Student: The target is a DUF2461 domain-containing protein from Bacteroidota.

Target sequence: MIAPSTLTFLSELKANNHKEWFAANRSRYEAARNNFLDFVDHLIDGIAEYDGGVAGLEPKKCMFRINRDIRFSKNKAPYKTNFGAHIAPGGRKSPYAGYYLHLEPGQCFLAGGKYHPQPEELRAIRTHIEGHAPRLRAILAEPEFQAVYGEMKGDSLKTAPKGYPKDHPDLDLIRRKDFFVVHECGEEVMLSEEFADYVVSVFKVVQPLNAFLNEAVG

Starting minibinder sequence: MKSKQEELDELFRILLERFREENYKKNVAAFFRLRAKIERYLRRGASPKALEQLIEFMEELRRSRGLSRKIRRIVEEILRKLREERERRRRR

The two are predicted to dock like this:
């Protein structure tokens, strides 16, 4: 599934993050990239069993590029030290809530929901919450959801958003600026034969949140 | 009204009951997920009673017939972590 050499490559890239090393190790990059793409392909097939919106999606459209955009950065390292994939209709550039895999030595995690919604998306999400708060609360309170992910992460306003009363019964949800959850993985499970099944099952737990958000965004 | 601690403990008891109902004996991924859930529960502050019940549950699983060698290793690791947590709380 995930080859140990994929993680070894990323570790060495982190220690040797410059163009000359990358050029000398391009064949290792291509092998690691192909290993990750094959893994993402398995994830897409598994997720499609409970989320038809990703059926037939190409892994290449989900994978983020290895190059960093350094035009305005003080850190001029040319490459990311992780592989990442956003599985949603339209791939990595999708506006939809989806399923994110982050593969970095020492820092593997899975995420779902909606990260940094654009202003229009945030307004739509808040309107949707106002009309459907009991359903969202039931999704978040589900025992499996709480055990796998816990509470939603990200930022919230300190007060009510414009157009909402300060005593709104669902203010705790409406004042949020982010609607995503995170599940951290250890390297043992990541290198196991069961990792694809593990990831698909963890993503299944967040599918109701993704569906709720996508009713608003889509 | 249940306290926040009682709600957390009840949530985890429900999860253990659901796990018993699954066909888990050959499902390694289910045990990796169980380990992750237990680790999260411990960070959120399982009660001493709940911690003892969890240790007993994991010992029951360890005694089950039909577990693969890989699953037995995961169960042993979970038990070790639970016993370490129990000892850590005793030193507080």
């Amino acid at each position: 599934m995930i080859a140990p050499s994929t993680l070894t490559f990323l570790s060495e890239l982190k220690a040797n993050n410059h163009k000359e090393w990358f050029a000398a190790n391009r064949s290792r990059y291509e092998a690691a990239r192909n290993n990750f793409l094959d893994f993402v392909d398995h994830l897409i097939d598994g997720i499609a069993e409970y989320d038809g919106g990703v059926a037939g999606l190409e892994p290449k459209k989900c994978m983020f590029r290895i190059n960093r955009d350094i035009r305005f950065s003080k850190n001029k390292a040319p490459y990311k030290t992780n592989f990442g994939a956003h599985i949603a209709p339209g791939g990595r550039k999708s506006p939809y809530a989806g399923y994110y895999l982050h593969l970095e030595p020492g820092q593997c995690f899975l995420a779902g929901g909606k990260y940094h919604p654009q202003p229009e998306e945030l307004r739509a999400i808040r309107t949707h919450i106002e009309g459907h708060a009991p359903r969202l609360r039931a999704i978040l309170a589900e025992p499996e959801f709480q055990a796998v992910y816990g509470e939603m992460k990200g930022d919230s306003l300190k007060t009510a958003p414009k157009g909402y009363p300060k005593d709104h019964p669902d203010l705790d949800l409406i004042r949020r600026k982010d609607f995503f959850v995170v599940h951290e993985c250890g390297e043992e499970v990541m290198l196991s034969e069961e990792f694809a099944d593990y990831v698909v099952s963890v993503f299944k737990v967040v599918q109701p949140l993704n569906a709720f958000l996508n009713e608003a965004v889509g | 009204m249940k306290s926040k601690q009682e709600e957390l403990d009840e949530l985890f008891r429900i999860l253990l009951e659901r796990f018993r109902e699954e066909n888990y004996k050959k499902n390694v991924a289910a045990f990796f997920r169980l380990r992750a859930k237990i680790e999260r529960y411990l960070r959120r502050g399982a009660s001493p009673k709940a911690l003892e019940q969890l240790i007993e549950f994991m010992e029951e699983l360890r005694r089950s017939r039909g577990l693969s060698r890989k699953i037995r290793r995961i169960v042993e690791e979970i038990l070790r972590k639970l016993r370490e947590e129990r000892e850590r709380r005793r030193r507080r």

Tutor: All the structures and effects discussed here come from computation, not from experiment.

Student: In round one, do the binder changes R18→S and R40→M strengthen its hold on the target?

Tutor: No, predicted binding gets far weaker, so the starting design remains our reference, the best so far. The binder's R18 forms a salt bridge with target E142, and its R40 hydrogen-bonds to the backbone of target A147 and Y149. The variant cannot be placed reliably. Removing those polar links may be why, though the changes can't be judged separately.

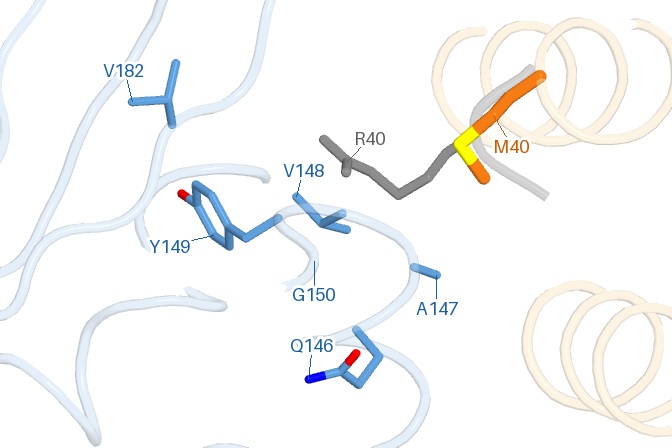
R40→M is shown with the old side chain gray, the new one orange, and target residues, including A147 and Y149, blue. Here and below, any dashes link polar atoms that lie close in one sampled model; only those that persist from model to model count as bonds in the text.

Student: How would you categorise V28→Y with A36→Q: affinity-enhancing, affinity-reducing or affinity-neutral?

Tutor: Strongly affinity-reducing, by prediction. V28 rests against target E194, while A36 just grazes target H183 and Y198. Both replacements are larger and might crowd the interface, but there is no dependable bound structure to check.

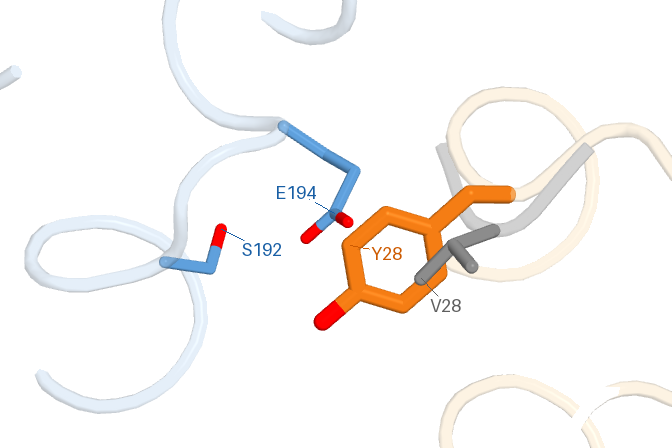
V28→Y is overlaid on the reference pose beside target S192 and E194.

Student: Do Y24→K and K37→R compromise binding relative to the reference?

Tutor: Yes, they are predicted to compromise it severely. Y24 sits in a binder loop without steady target contact, whereas K37 pairs with target E144 and touches target A147. Arginine keeps the positive charge, yet no clear binding mode emerges. The old contacts don't explain so large a drop.

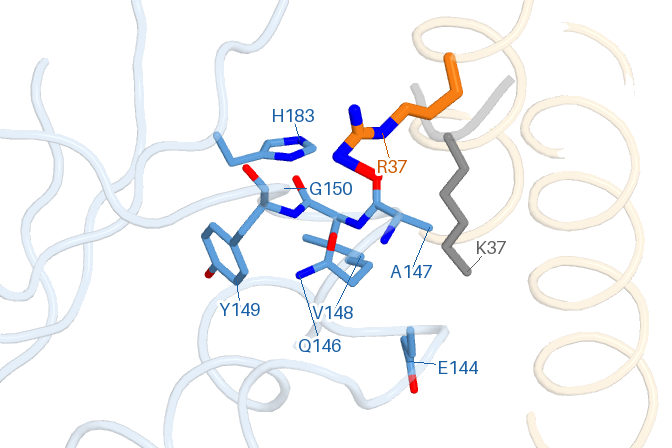
K37→R appears with target E144, A147 and V148.

Student: Is binding diminished in the variant with R18→F, F32→Y and R44→K?

Tutor: Yes, greatly diminished in the model, with no trustworthy placement. F32 lies against target V189, S192 and Y198, and R44 only brushes target Q146. Phenylalanine cannot keep R18's salt bridge to target E142, a possible cost shared with round one, though neither round isolates it.

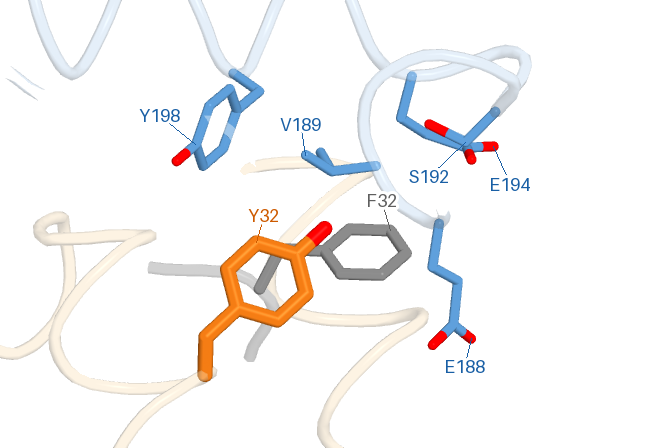
F32→Y is drawn among target V189, S192 and Y198.

Student: Do F32→H and R35→S strengthen the binder's hold?

Tutor: No, the computed hold is far weaker and the binder's position uncertain. Histidine offers target V189 and Y198 a smaller, more polar ring, and serine cannot reproduce R35's salt bridge with target E188. Either could contribute.

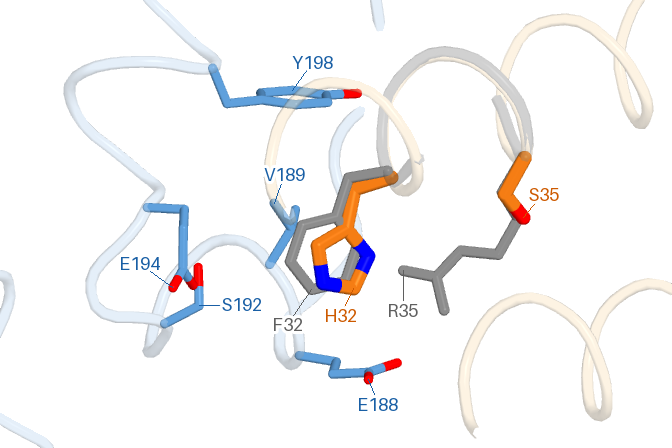
F32→H and R35→S are overlaid on the reference pose near target E188, V189 and Y198.

Student: Which category fits A29→E, F32→Y and R40→N together?

Tutor: Predicted affinity-reducing, with no reliable complex. A29 nestles against target D197 and Y198, so glutamate there might be repelled by the aspartate. However, F32's packing and R40's backbone hydrogen bonds may be altered too, so the blame stays unassigned.

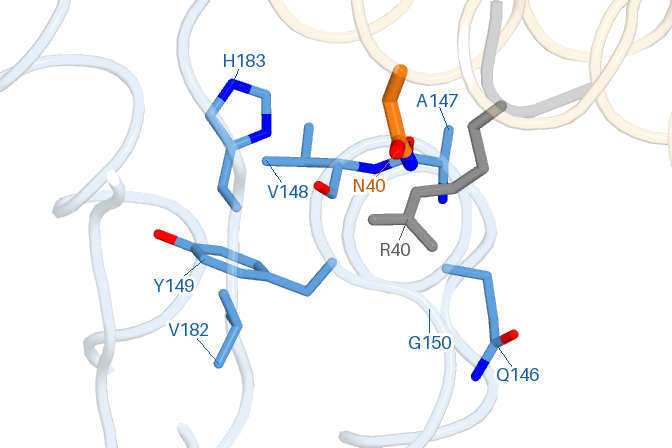
R40→N is shown with target A147, V148 and Y149.

Student: Do R40→L and R44→F compromise binding?

Tutor: Yes, modelled binding suffers heavily, and no convincing arrangement appears. Leucine's side chain cannot replace R40's hydrogen bonds to the target backbone, and phenylalanine brings a greasy ring where R44 skims target Q146. This polar patch plausibly prefers hydrogen-bond donors.

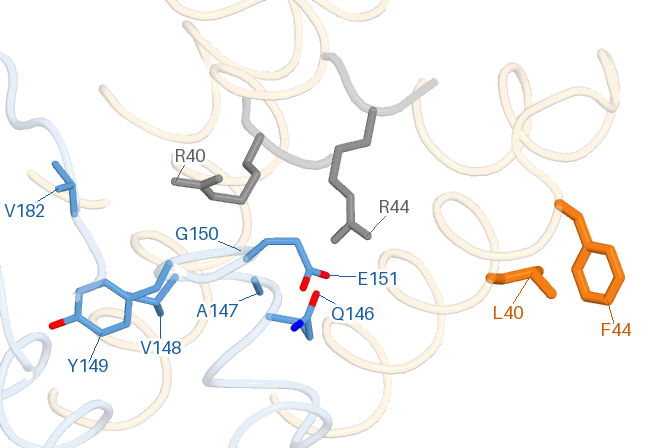
R40→L and R44→F are overlaid on the reference pose by target Q146, A147 and Y149.

Student: Is binding diminished with K37→M and R40→N?

Tutor: No, it is predicted to be greatly enhanced, and this becomes the reference. In the binder's second helix, M37 gives up lysine's salt bridge to target E144 but lies against target V148 as well as A147. N40 keeps a hydrogen bond to target A147's backbone while letting go of Y149, and binder R44 gains one to target Q146's backbone. Binder L15 and R33 lose some packing.

Methionine probably suits those small hydrophobic residues, while asparagine still supplies a donor. R40→N also appears in the weaker variant of round six, so its company seems to matter.

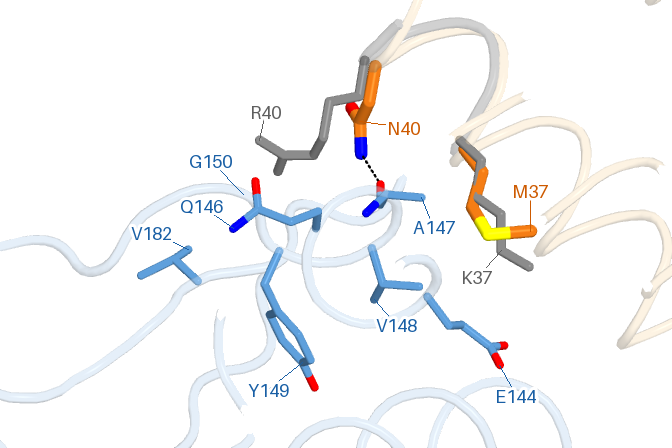
K37→M and R40→N appear with target E144, Q146, A147 and V148.

Student: Do F12→M, A29→V and F32→Y strengthen the hold?

Tutor: Yes, they strengthen predicted binding, and all are carried forward. V29 keeps alanine's contacts with target D197 and Y198 and also reaches E194. Y32 retains the ring's contacts with target V189, S192, E194 and Y198, but not E188. M12 loses F12's contact with target A147, and binder R33 loses its hydrogen bond to target S201. Fuller packing by valine may help, but no single change can take the credit.

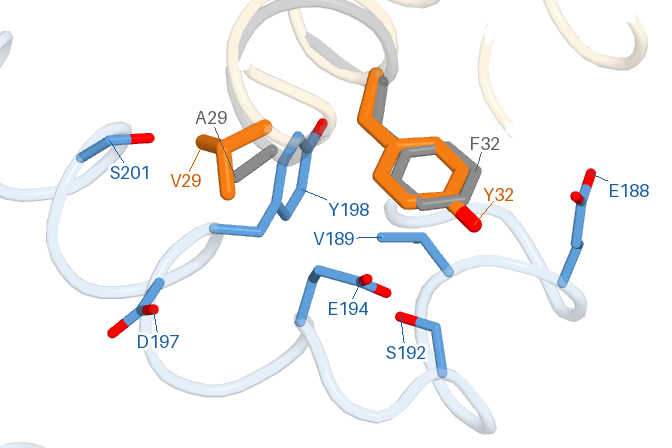
A29→V and F32→Y are drawn with target V189, E194, D197 and Y198.

Student: How would you categorise A36→S with R43→K?

Tutor: Affinity-neutral in the prediction, so the reference stands. Serine, like alanine, only grazes target H183 and Y198, and neither residue at binder position 43 makes steady contact. Binder R33 regains its hydrogen bond to target S201, while M37 and N40 lose contacts with target V148 and R44 loses a salt bridge to target E151.

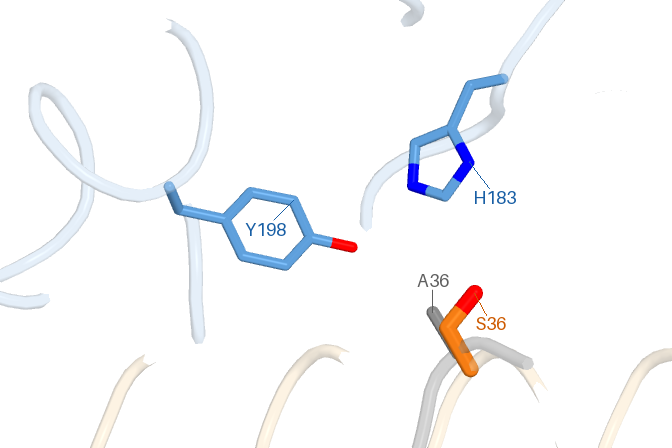
A36→S is shown beside target H183 and Y198.

Student: Do V28→P, Y32→F and K70→R compromise binding relative to the reference?

Tutor: Yes, expected binding falls sharply. Yet P28 still touches target E194, R70 keeps the salt bridge to it, and F32 covers much the same patch as tyrosine. Binder N40 trades a backbone bond with target V148 for one with Q146. These shifts explain little. Proline may disturb the second helix, or tyrosine's hydroxyl may matter.

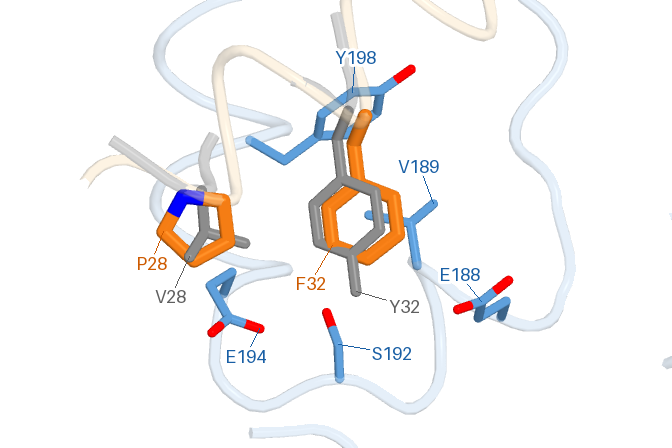
V28→P and Y32→F appear with target V189, S192, E194 and Y198.

Student: Is binding diminished in the variant with R43→K and S64→Q?

Tutor: No, computed binding is enhanced, and both changes enter the reference. Neither binder position, 43 in the second helix or 64 in a loop, touches the target steadily before or after, so the contacts leave this gain unexplained.

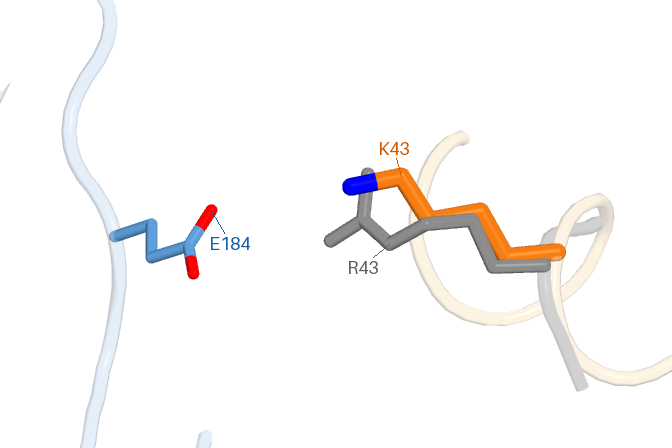
R43→K is drawn with target E184.

Student: Do L15→Y and A36→G strengthen the hold?

Tutor: No, it is predicted to get far weaker. In the first helix, L15 leans on target P143 and E144, whereas tyrosine meets E144 and A147. G36 still skims target H183 and Y198. Binder M37 loses target V148, and N40 loses its bond to target A147's backbone, although new contacts form with target H183, E184 and G150. The bulky ring may shift the binder, or glycine may loosen its helix.

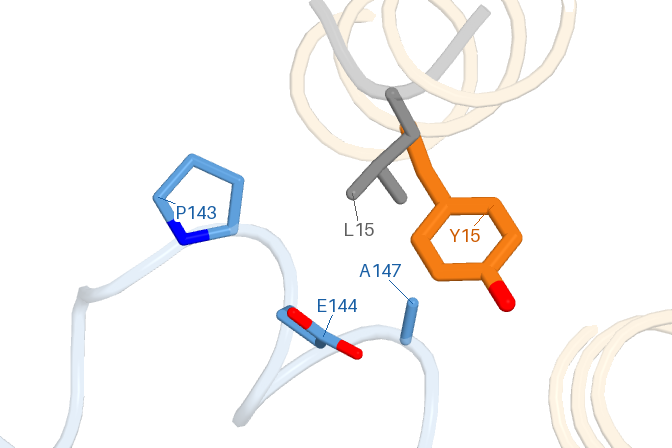
L15→Y is shown with target P143, E144 and A147.

Student: Which category fits V29→A, M37→R and K43→R?

Tutor: Strongly affinity-reducing in the model, with no settled placement. Alanine offers less surface than V29 to target E194, D197 and Y198, and arginine puts a charge where M37 meets target A147 and V148. Poorer packing is a reasonable guess.

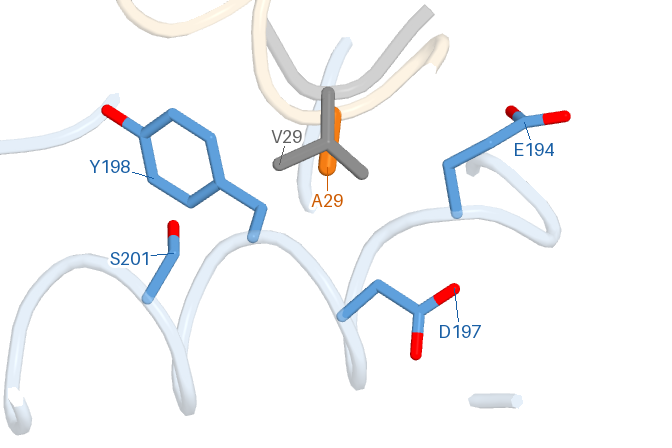
V29→A appears beside target E194, D197 and Y198.

Student: Do M37→K and R44→Q compromise binding?

Tutor: Yes, predicted binding drops steeply, and the complex is uncertain. Lysine brings charge back to methionine's hydrophobic contact, and the shorter glutamine may miss R44's hydrogen bonds to target Q146. The starting design does dock with K37, so lysine alone need not prevent that.

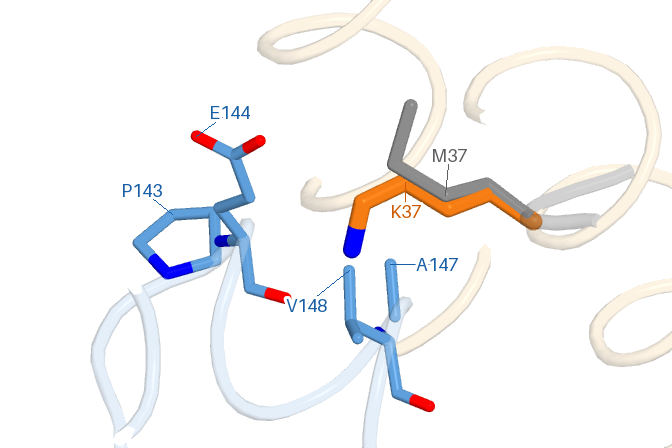
M37→K is overlaid on the reference pose near target E144, A147 and V148.

Student: Is binding diminished with R33→K and R35→F?

Tutor: No, it is expected to be about the same, and the reference is kept. K33 preserves arginine's salt bridge to target E144 and contact with Y198, adding a hydrogen bond to S201. F35 loses R35's salt bridge with target E188. Meanwhile binder Y32 touches that glutamate and K70 pairs with target E193, which may compensate.

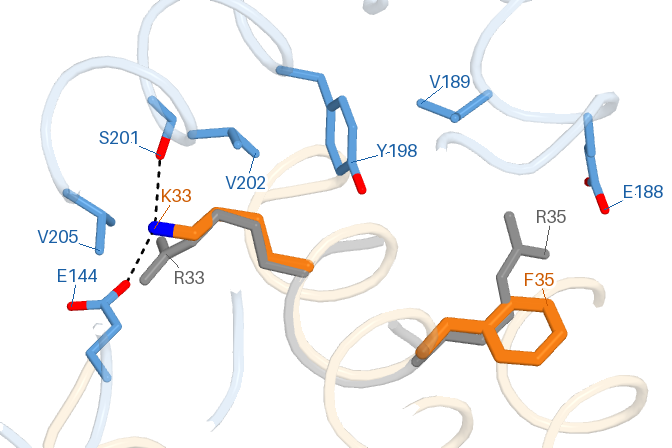
R33→K and R35→F are drawn with target E144, E188, Y198 and S201.

Student: Do L11→F, V28→A and N40→S strengthen the hold?

Tutor: No, modelled binding gets far weaker. F11 still meets target P143 and Q146, A28 still meets target E194, and S40 still bonds to target A147's backbone. Binder Y32 even gains contact with E194 on the target. The contacts don't account for the loss, though side-chain size may affect how snugly the same partners fit.

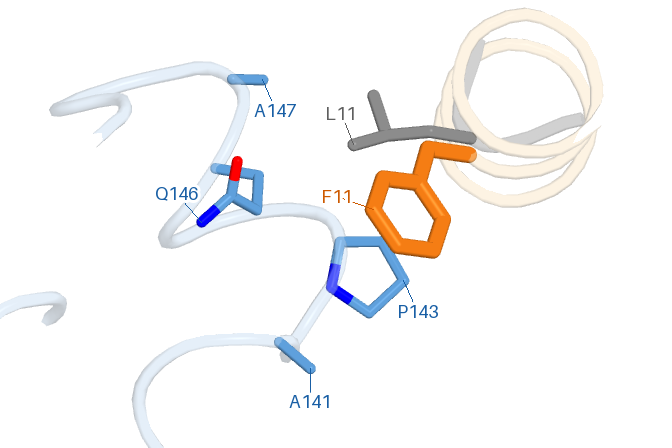
L11→F is shown beside target P143 and Q146.

Student: Which design is best overall?

Tutor: The reference from round twelve, predicted to bind far better than the start, with a confidently modelled interface. It carries F12→M, A29→V, F32→Y, K37→M, R40→N, R43→K and S64→Q.

Final sequence: MKSKQEELDELMRILLERFREENYKKNVVAFYRLRAMIENYLKRGASPKALEQLIEFMEELRRQRGLSRKIRRIVEEILRKLREERERRRRR

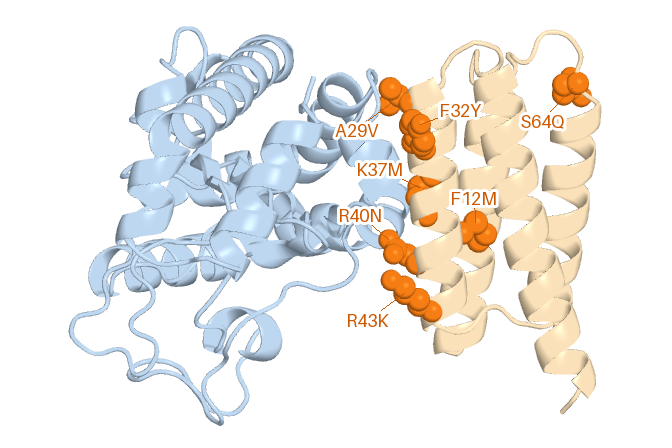
The final complex shows the target pale blue and the binder pale orange, with side chains that differ from the start as orange spheres.

Student: What does this target want from a binder?

Tutor: The changes come in groups, so individual preferences are inferences. The binder's second helix carries most of the interface. There the predictions favor valines at 28 and 29 against target E194 and its neighbours, tyrosine at 32 against target V189 and Y198, and methionine at 37 against target A147 and V148. They also favor hydrogen-bond donors, N40 and R44, facing the target backbone at A147 and Q146. On the first helix, aliphatic L11, I14 and L15 cover target P143.

Around that packing, positive binder residues at 18, 33, 35 and 70 meet target E142, E144, E188 and E194 respectively, although the charge at 35 appears dispensable alongside K33. The predictions disfavor combinations that remove R18, put a charge at 29 or 37, make 40 hydrophobic, place aromatic rings at 11, 15 or 28, or bring proline or glycine into the second helix.